User: What is the target, and where is its site?

Model: It is a DUF2442 domain-containing protein, possibly just one domain of it. The site spans helices, strands and loops, mixing charged and hydrophobic side chains.

User: The target sequence is: MAAPRLKITALRAAIPFKLSVSFSDGTHGVFNAAPMLAERGEGTEPLRDRGYFAKVELVNGRPIWPNYFDISPQWLQEEMERRGELERPKPPRRSLGSA

The starting nanobody is: QVQLQESGGGSVQPGGSLTLSCAASGYTGFSYIMGWFRQAPGKENEGVAAIFLSDGSTTYADSVKGRFTISRDNAKDTVYLRMNSLKPEDTAIYYCASLRSGYGSRAYRRYWGQGTQVTVSS

Modelled complex:
């Protein structure tokens, strides 16, 4: 019974270059994309325009922009955790019979 | 390594149609998106259409929705862009692309064709 591949289940762009992200494992947070965009990697140039950045869509569990720049959900979650941008779901209450 | 060869470009009058082809060779089984980009003179490169190889889902730029259709023939490792109702603003060099993994993945890789010219003029 292998764990499912990590996917993004909810995604919203926020000003000025942030992504509100929820993952299939229940984690969530707000990713600050500005440092990634500053690295001038392949495909990032159009994303430095706020209007263009906001055109991100959630496709097949991944964020994707109109120029097909996309982000690995695994990398995104790891980077958000490293930066303190990731919030884990609250643990279940410790009581018998609770789910 | 992946090699991409575009074909099917040319000149048409407004309202005309063209179909572009992109033949892929090499290890395309590891690509997860194949698609088309275009660059008009003096403008930024923009995505036109893409198909996800895992489930066949497609995306389109708003400017081409309803006019362009991307499809693929898995048996031939070929992706097509059928372009109908062409407008002068569609004039550009069209590039095929094969995208392996997403940003941040160790296998992140983008492959580009050499481009094929599409000209729509009165």
């Amino acid at each position: 019974m292998a764990a499912p591949r990590l996917k993004i289940t909810a995604l919203r762009a926020a000003i000025p270059f942030k992504l509100s992200v929820s993952f299939s494992d229940g984690t969530h947070g707000v990713f600050n994309a500005a440092p990634m965009l500053a690295e001038r990697g392949e495909g990032t140039e159009p994303l430095r325009d706020r209007g263009y950045f906001a055109k991100v869509e959630l496709v097949n569990g991944r964020p994707i922009w109109p120029n097909y720049f996309d982000i690995s959900p695994q990398w995104l979650q790891e980077e958000m955790e490293r930066r303190g941008e990731l919030e884990r779901p609250k643990p279940p209450r410790r009581s018998l019979g609770s789910a | 390594q992946v090699q991409l060869q575009e074909s099917g470009g040319g000149s048409v009058q407004p309202g005309g149609s063209l179909t572009l082809s992109c033949a892929a060779s090499g290890y395309t089984g590891f690509s997860y998106i194949m698609g088309w980009f275009r660059q008009a003179p003096g403008k930024e490169n923009e995505g036109v259409a893409a198909i996800f190889l895992s489930d066949g889902s497609t995306t389109y730029a708003d400017s081409v929705k309803g006019r362009f259709t991307i499809s693929r023939d898995n048996a031939k490792d070929t992706v097509y862009l059928r372009m109908n109702s062409l407008k002068p603003e569609d004039t550009a060099i069209y590039y095929c692309a094969s995208l392996r993994s997403g940003y941040g993945s160790r296998a992140y890789r983008r492959y580009w064709g050499q481009g094929t010219q599409v000209t729509v003029s009165s």

How should I read the results?

Model: All structures and binding effects here are computed, and none is measured. Numbering runs sequentially along each chain, without an antibody scheme. Each variant carries substitutions in the binder and is compared with the working design, the best so far. Initially that is the starting nanobody, which has no reliably modelled position on the target.

User: What do F30→S in CDR1 and G104→P in CDR3 do?

Model: Predicted binding is essentially unchanged. Losing an aromatic ring and adding a rigid proline leaves the placement uncertain, so the working design stays.

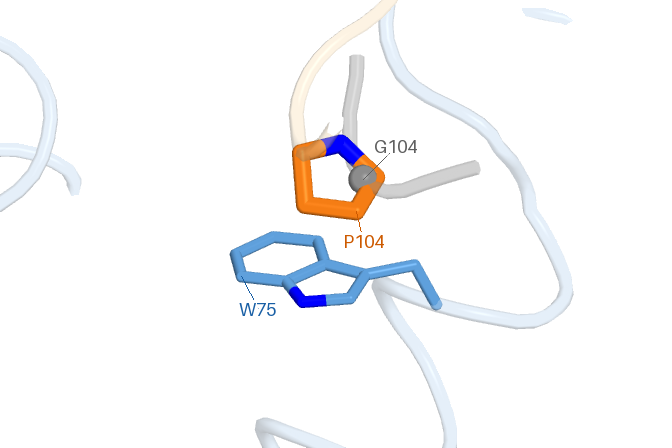
G104→P near target W75, with the old side chain gray, the new one orange and target residues blue. Each close-up shows one of several predicted models, with close polar atoms joined by dashes; the description keeps to bonds found in a majority of the models.

User: What about S57→R in CDR2 with Y103→V in CDR3?

Model: The predicted effect is negative. The pair adds a positive charge and removes a tyrosine, but without a dependable pose, contacts cannot explain the result.

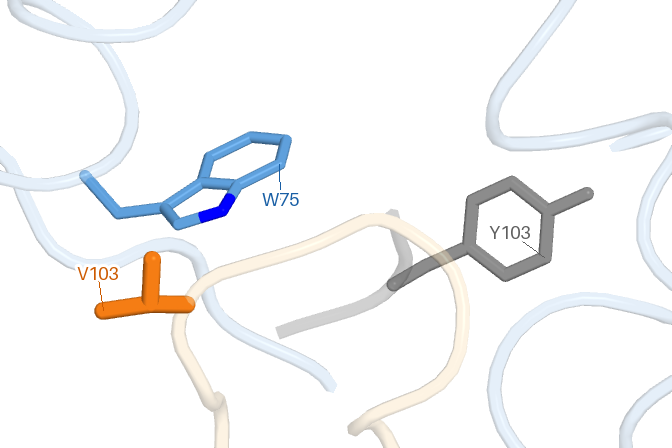
Y103→V near target W75, with the old binder overlaid on the new pose.

User: And A50→G in CDR2 with G104→S?

Model: Predicted binding is reduced. Backbone flexibility rises at one position and falls at the other, and the binder's placement stays unresolved.

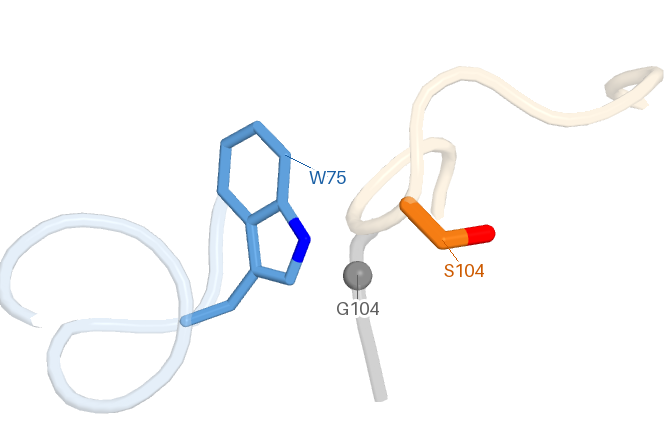
G104→S near target W75.

User: How does A50→L fare with Y108→Q in CDR3?

Model: This variant has a negative predicted effect. It adds hydrophobic bulk in CDR2 and removes a ring from CDR3, without yielding a trustworthy interface.

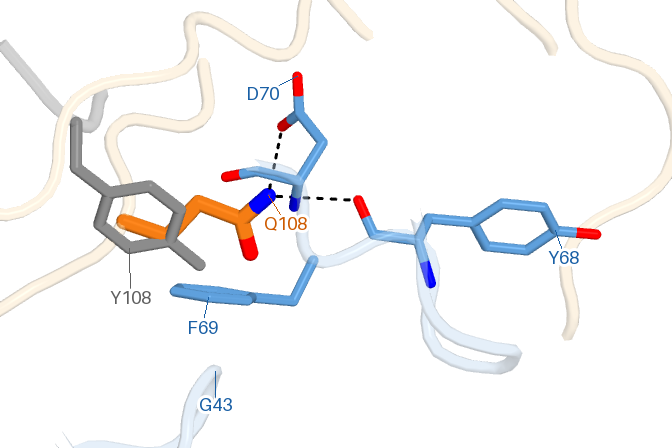
Y108→Q overlaid near target G43, Y68, F69 and D70.

User: What follows from F52→Y in CDR2 and G102→R in CDR3?

Model: Together they reduce predicted binding. One adds just a hydroxyl and the other a long, charged side chain; their effects cannot be separated, and docking remains uncertain.

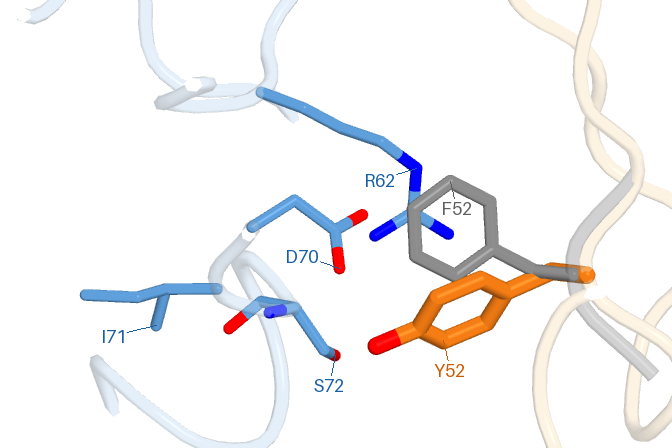
F52→Y overlaid near target R62, D70, I71 and S72.

User: What about D55→A in CDR2 with R110→K in CDR3?

Model: The effect is predicted to be negative. An acid disappears and lysine replaces arginine's broad hydrogen-bonding group, but no reliable contacts show which matters.

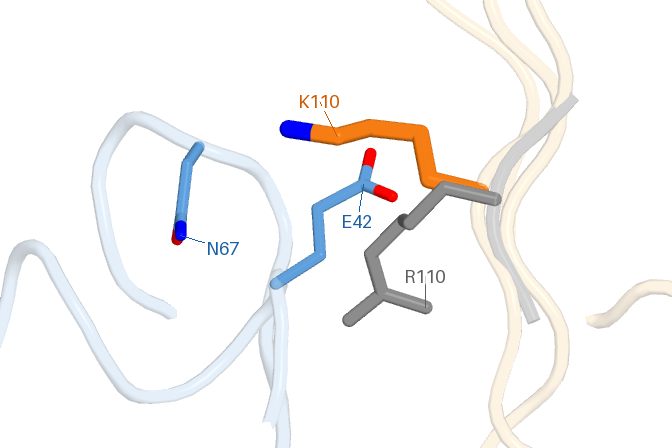
R110→K overlaid near target E42 and N67.

User: And Y32→F in CDR1 with G104→S?

Model: Predicted binding is reduced. CDR1 loses a hydroxyl and CDR3 gains one, with no settled pose to suggest a cause.

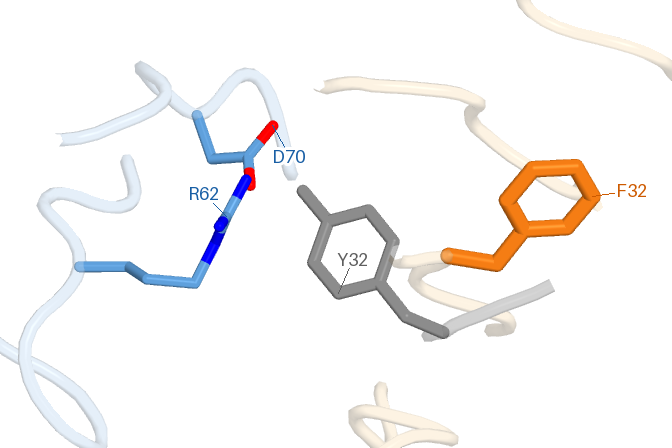
Y32→F near target R62 and D70.

User: What do L99→P and Y108→F, both in CDR3, do?

Model: Their predicted effect is negative. Proline removes a backbone hydrogen-bond donor and phenylalanine lacks tyrosine's hydroxyl, though the placement is too doubtful to implicate either.

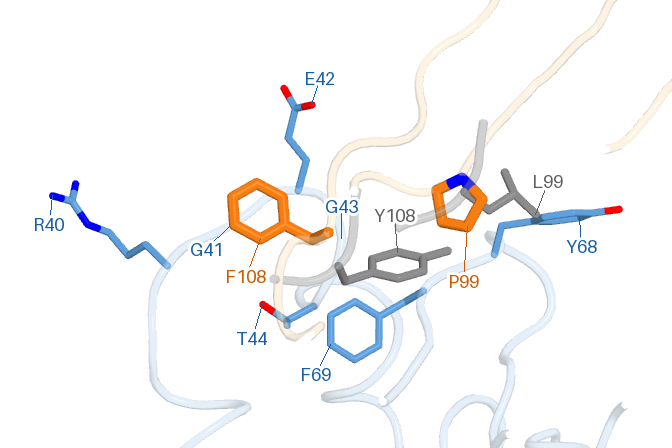
L99→P and Y108→F overlaid near target R40 through T44, Y68 and F69.

User: How about A50→I with S101→E in CDR3?

Model: With these, predicted binding is reduced. A branched side chain and an added acid leave the interface undefined, so the starting nanobody remains the working design.

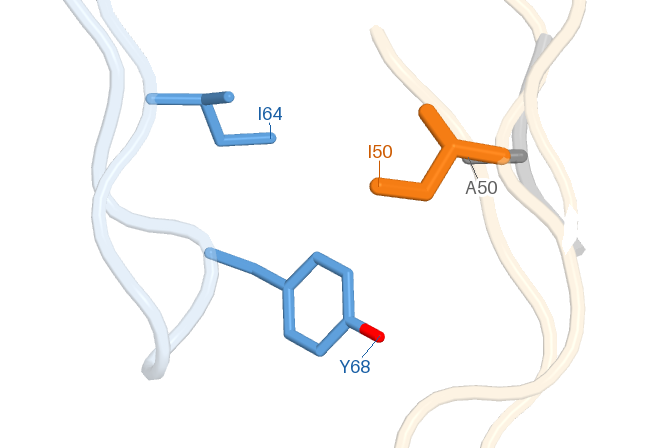
A50→I overlaid near target I64 and Y68.

User: What happens with S54→D in CDR2 and L99→Q?

Model: Predicted binding is greatly improved, and this becomes the working design. A credible pose appears where there was none. Binder Q99 hydrogen-bonds to target D70 and the backbone of target Y68, which leucine's hydrocarbon side chain could not do. Binder D54 only grazes target R5 and N60. The glutamine plausibly anchors CDR3 to this target loop, although neither substitution is tested alone.

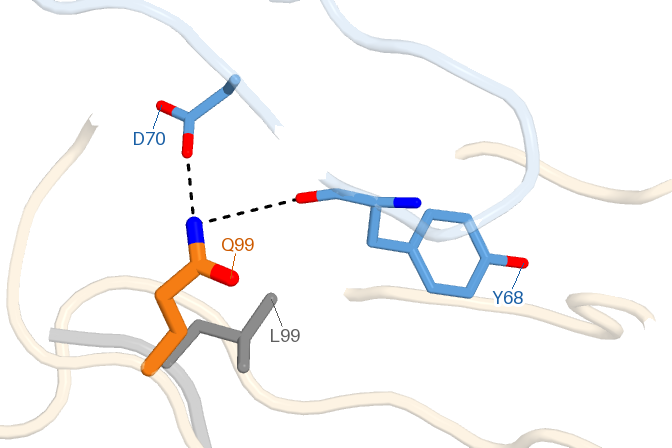
L99→Q beside target Y68 and D70.

User: From there, what about S57→A with G104→P?

Model: The predicted effect is positive, and both are carried forward. Binder P104 rests against target W75, which glycine only brushed; proline's ring suits a flat aromatic face and may also steady the loop. Binder A57 stays peripheral, adding a faint touch of target R62 to those with V59 and N60.

Elsewhere, binder W36 gains a backbone hydrogen bond to target Y68, and binder Y103 meets target E39. Against that, binder Y32 leaves target R62, binder W112 leaves target E42, and binder D62 nears the like-charged target E57. G104→P gave no gain alongside F30→S earlier, so any benefit may depend on context.

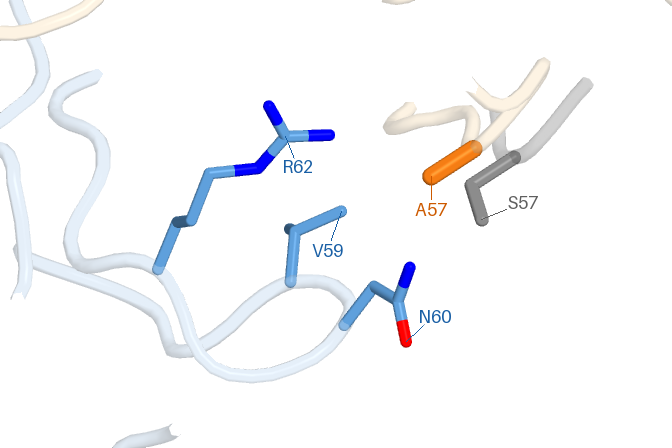
S57→A beside target V59, N60 and R62.

User: What do D54→Y and Y103→H do?

Model: They reduce predicted binding, so neither is kept. In the working design, binder D54 now forms a salt bridge with target R62. Tyrosine instead lies against target R5, and binder D55 loses its bridge to R62 too. Binder Y103 nestles among target M36, E39, F69, I71 and W75, hydrogen-bonding to E39 and pairing backbones with D70 and S72. The smaller histidine retains only W75. Binder G102 and P104 pick up some of those partners, apparently too little to compensate.

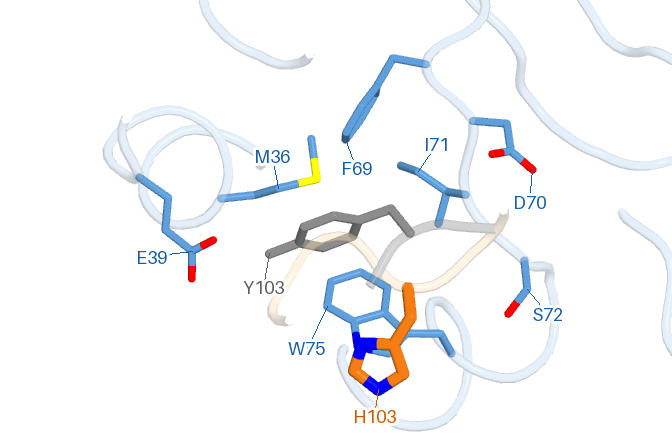
Y103→H among target M36, E39, F69, D70, I71, S72 and W75.

User: And F52→L with R110→K?

Model: Here the predicted effect is negative. Binder F52 lies against target V59, R62, I64 and D70, whereas leucine reaches only the hydrophobic V59 and I64. Binder K110 preserves arginine's hydrogen bond to the target N67 backbone but loses its salt bridge with target E42. Binder D54 and D55 also lose their bridges to target R62, so the ring may help position that arginine. The working design stands.

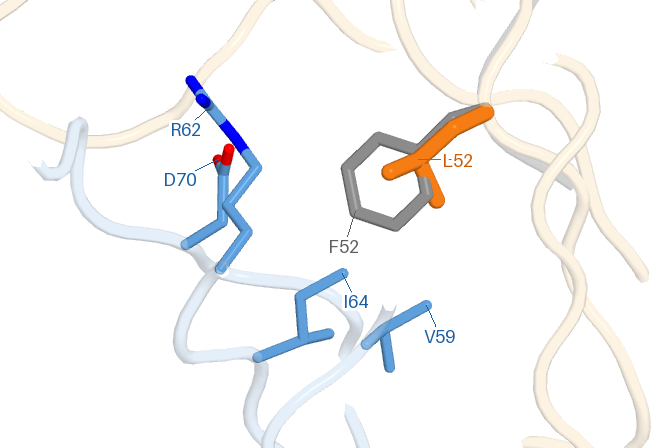
F52→L beside target V59, R62, I64 and D70.

User: How does T59→I in CDR2 fare with P104→K?

Model: Predicted binding is sharply reduced, and the variant is dropped. Binder T59 sits against target Y68, while isoleucine shifts to target V59 and I64, and binder F52 loses its contact with that valine. Flexible lysine only skims target W75, where proline fitted closely. Binder W112 gains a hydrogen bond to target E42, but the disturbed packing around the target's aromatic rings probably outweighs it.

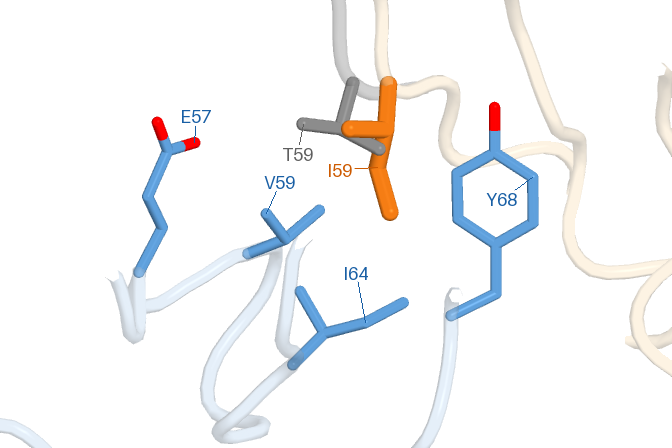
T59→I beside target E57, V59, I64 and Y68.

User: What about F52→G with S101→Y?

Model: The predicted effect is strongly negative, and the binder can no longer be placed reliably. Glycine removes the ring that covered target V59, R62, I64 and D70, while tyrosine adds bulk where binder S101 only brushed D70. A cavity, crowding or both could be responsible. Neither substitution is retained.

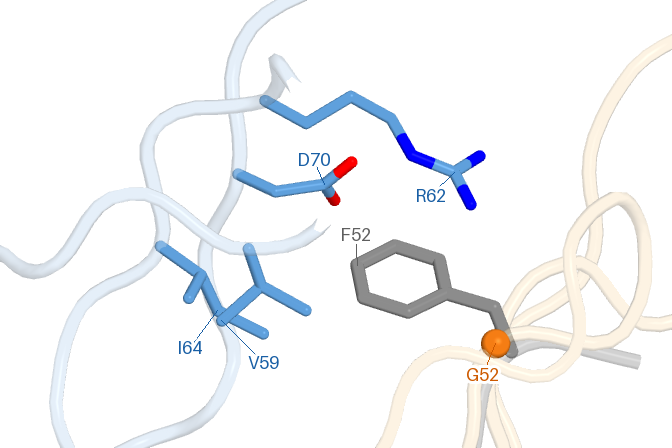
F52→G overlaid on the earlier pose near target V59, R62, I64 and D70.

User: And T58→F in CDR2 with R110→N?

Model: Predicted binding is greatly reduced, and the pose becomes uncertain. Short, neutral asparagine cannot reproduce binder R110's salt bridge with target E42 and may not reach the target N67 backbone. Phenylalanine could also be too bulky where binder T58 made only slight contact with target V59. The working design stays.

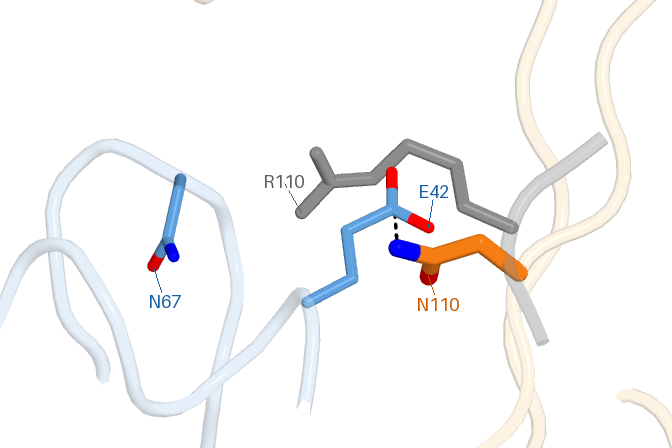
R110→N near target E42 and N67.

User: What do F52→Y and the CDR3 substitution R109→K do?

Model: Predicted binding is improved, making this the working design. Binder Y52 keeps phenylalanine's contacts with target V59, R62, I64 and D70 and adds a hydrogen bond to D70, whose carboxylate suits a hydroxyl donor. Binder D62 also moves away from the like-charged target E57. Neither arginine nor lysine at binder position 109 contacts the target consistently, so tyrosine is the likelier contributor, though it is not isolated. Its earlier setback came with G102→R, in a binder lacking a stable pose.

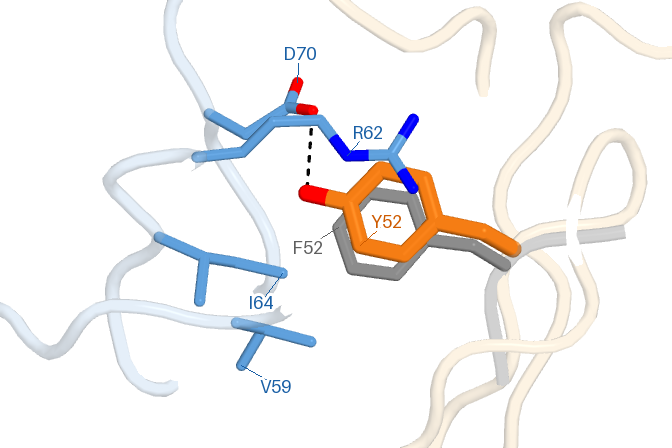
F52→Y beside target V59, R62, I64 and D70.

User: What about A50→P with G102→F?

Model: Predicted binding is about the same, so the working design stays. Binder P50 adds target I64 to alanine's contact with Y68. Binder F102 keeps glycine's backbone hydrogen bond to target D70 and reaches T44 and F69. However, binder V48 loses its backbone bond to target Y68, binder Y52 its packing against target D70, and binder Y103 its contact with target I71. Gains and losses seem to cancel.

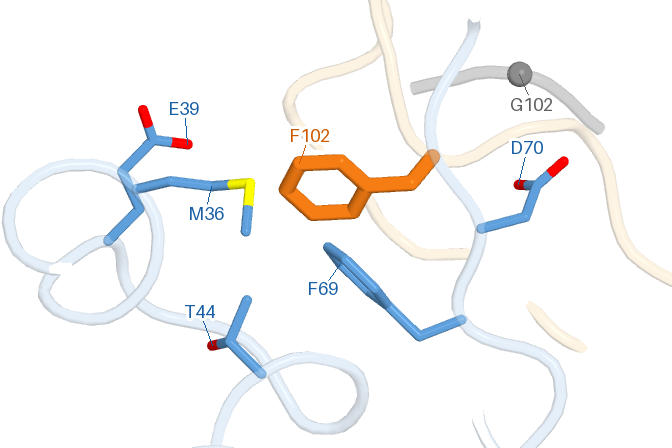
G102→F overlaid near target M36, E39, T44, F69 and D70.

User: Which design is best overall?

Model: The one carrying F52→Y, S54→D, S57→A, L99→Q, G104→P and R109→K. Its predicted binding is greatly improved over the start, and its interface is modelled with confidence.

Its sequence is: QVQLQESGGGSVQPGGSLTLSCAASGYTGFSYIMGWFRQAPGKENEGVAAIYLDDGATTYADSVKGRFTISRDNAKDTVYLRMNSLKPEDTAIYYCASQRSGYPSRAYKRYWGQGTQVTVSS

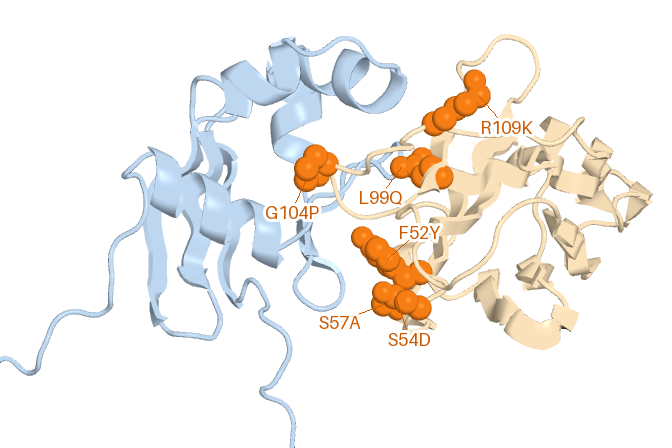
The final complex, with the target pale blue, the binder pale orange and side chains that differ from the start as orange spheres.

User: What does this target want from a binder?

Model: The predictions favor a close grip on the target loop from N67 to S72. Binder framework residues W36, V48 and A49 make backbone hydrogen bonds to target Y68, with binder F37, A50 and T59 lying against it. A polar glutamine at binder 99 bonds to that residue's backbone, and arginine at binder 110 reaches the backbone of target N67.

They also favor tyrosines on either side. Binder Y52 covers target V59, R62 and I64 while bonding to D70. Binder Y103 fits among target M36, F69, I71 and W75 while bonding to E39, with binder P104 against W75. Acids at binder 54 and 55 complement target R62.

Since substitutions come in pairs, the cautions are inferences: avoid nonaromatic residues at binder 52, smaller ones at 103, losing the acid at 54, replacing arginine at 110, and combining isoleucine at 59 with lysine at 104. Extra hydrophobic contact brings no predicted gain when it displaces existing interactions.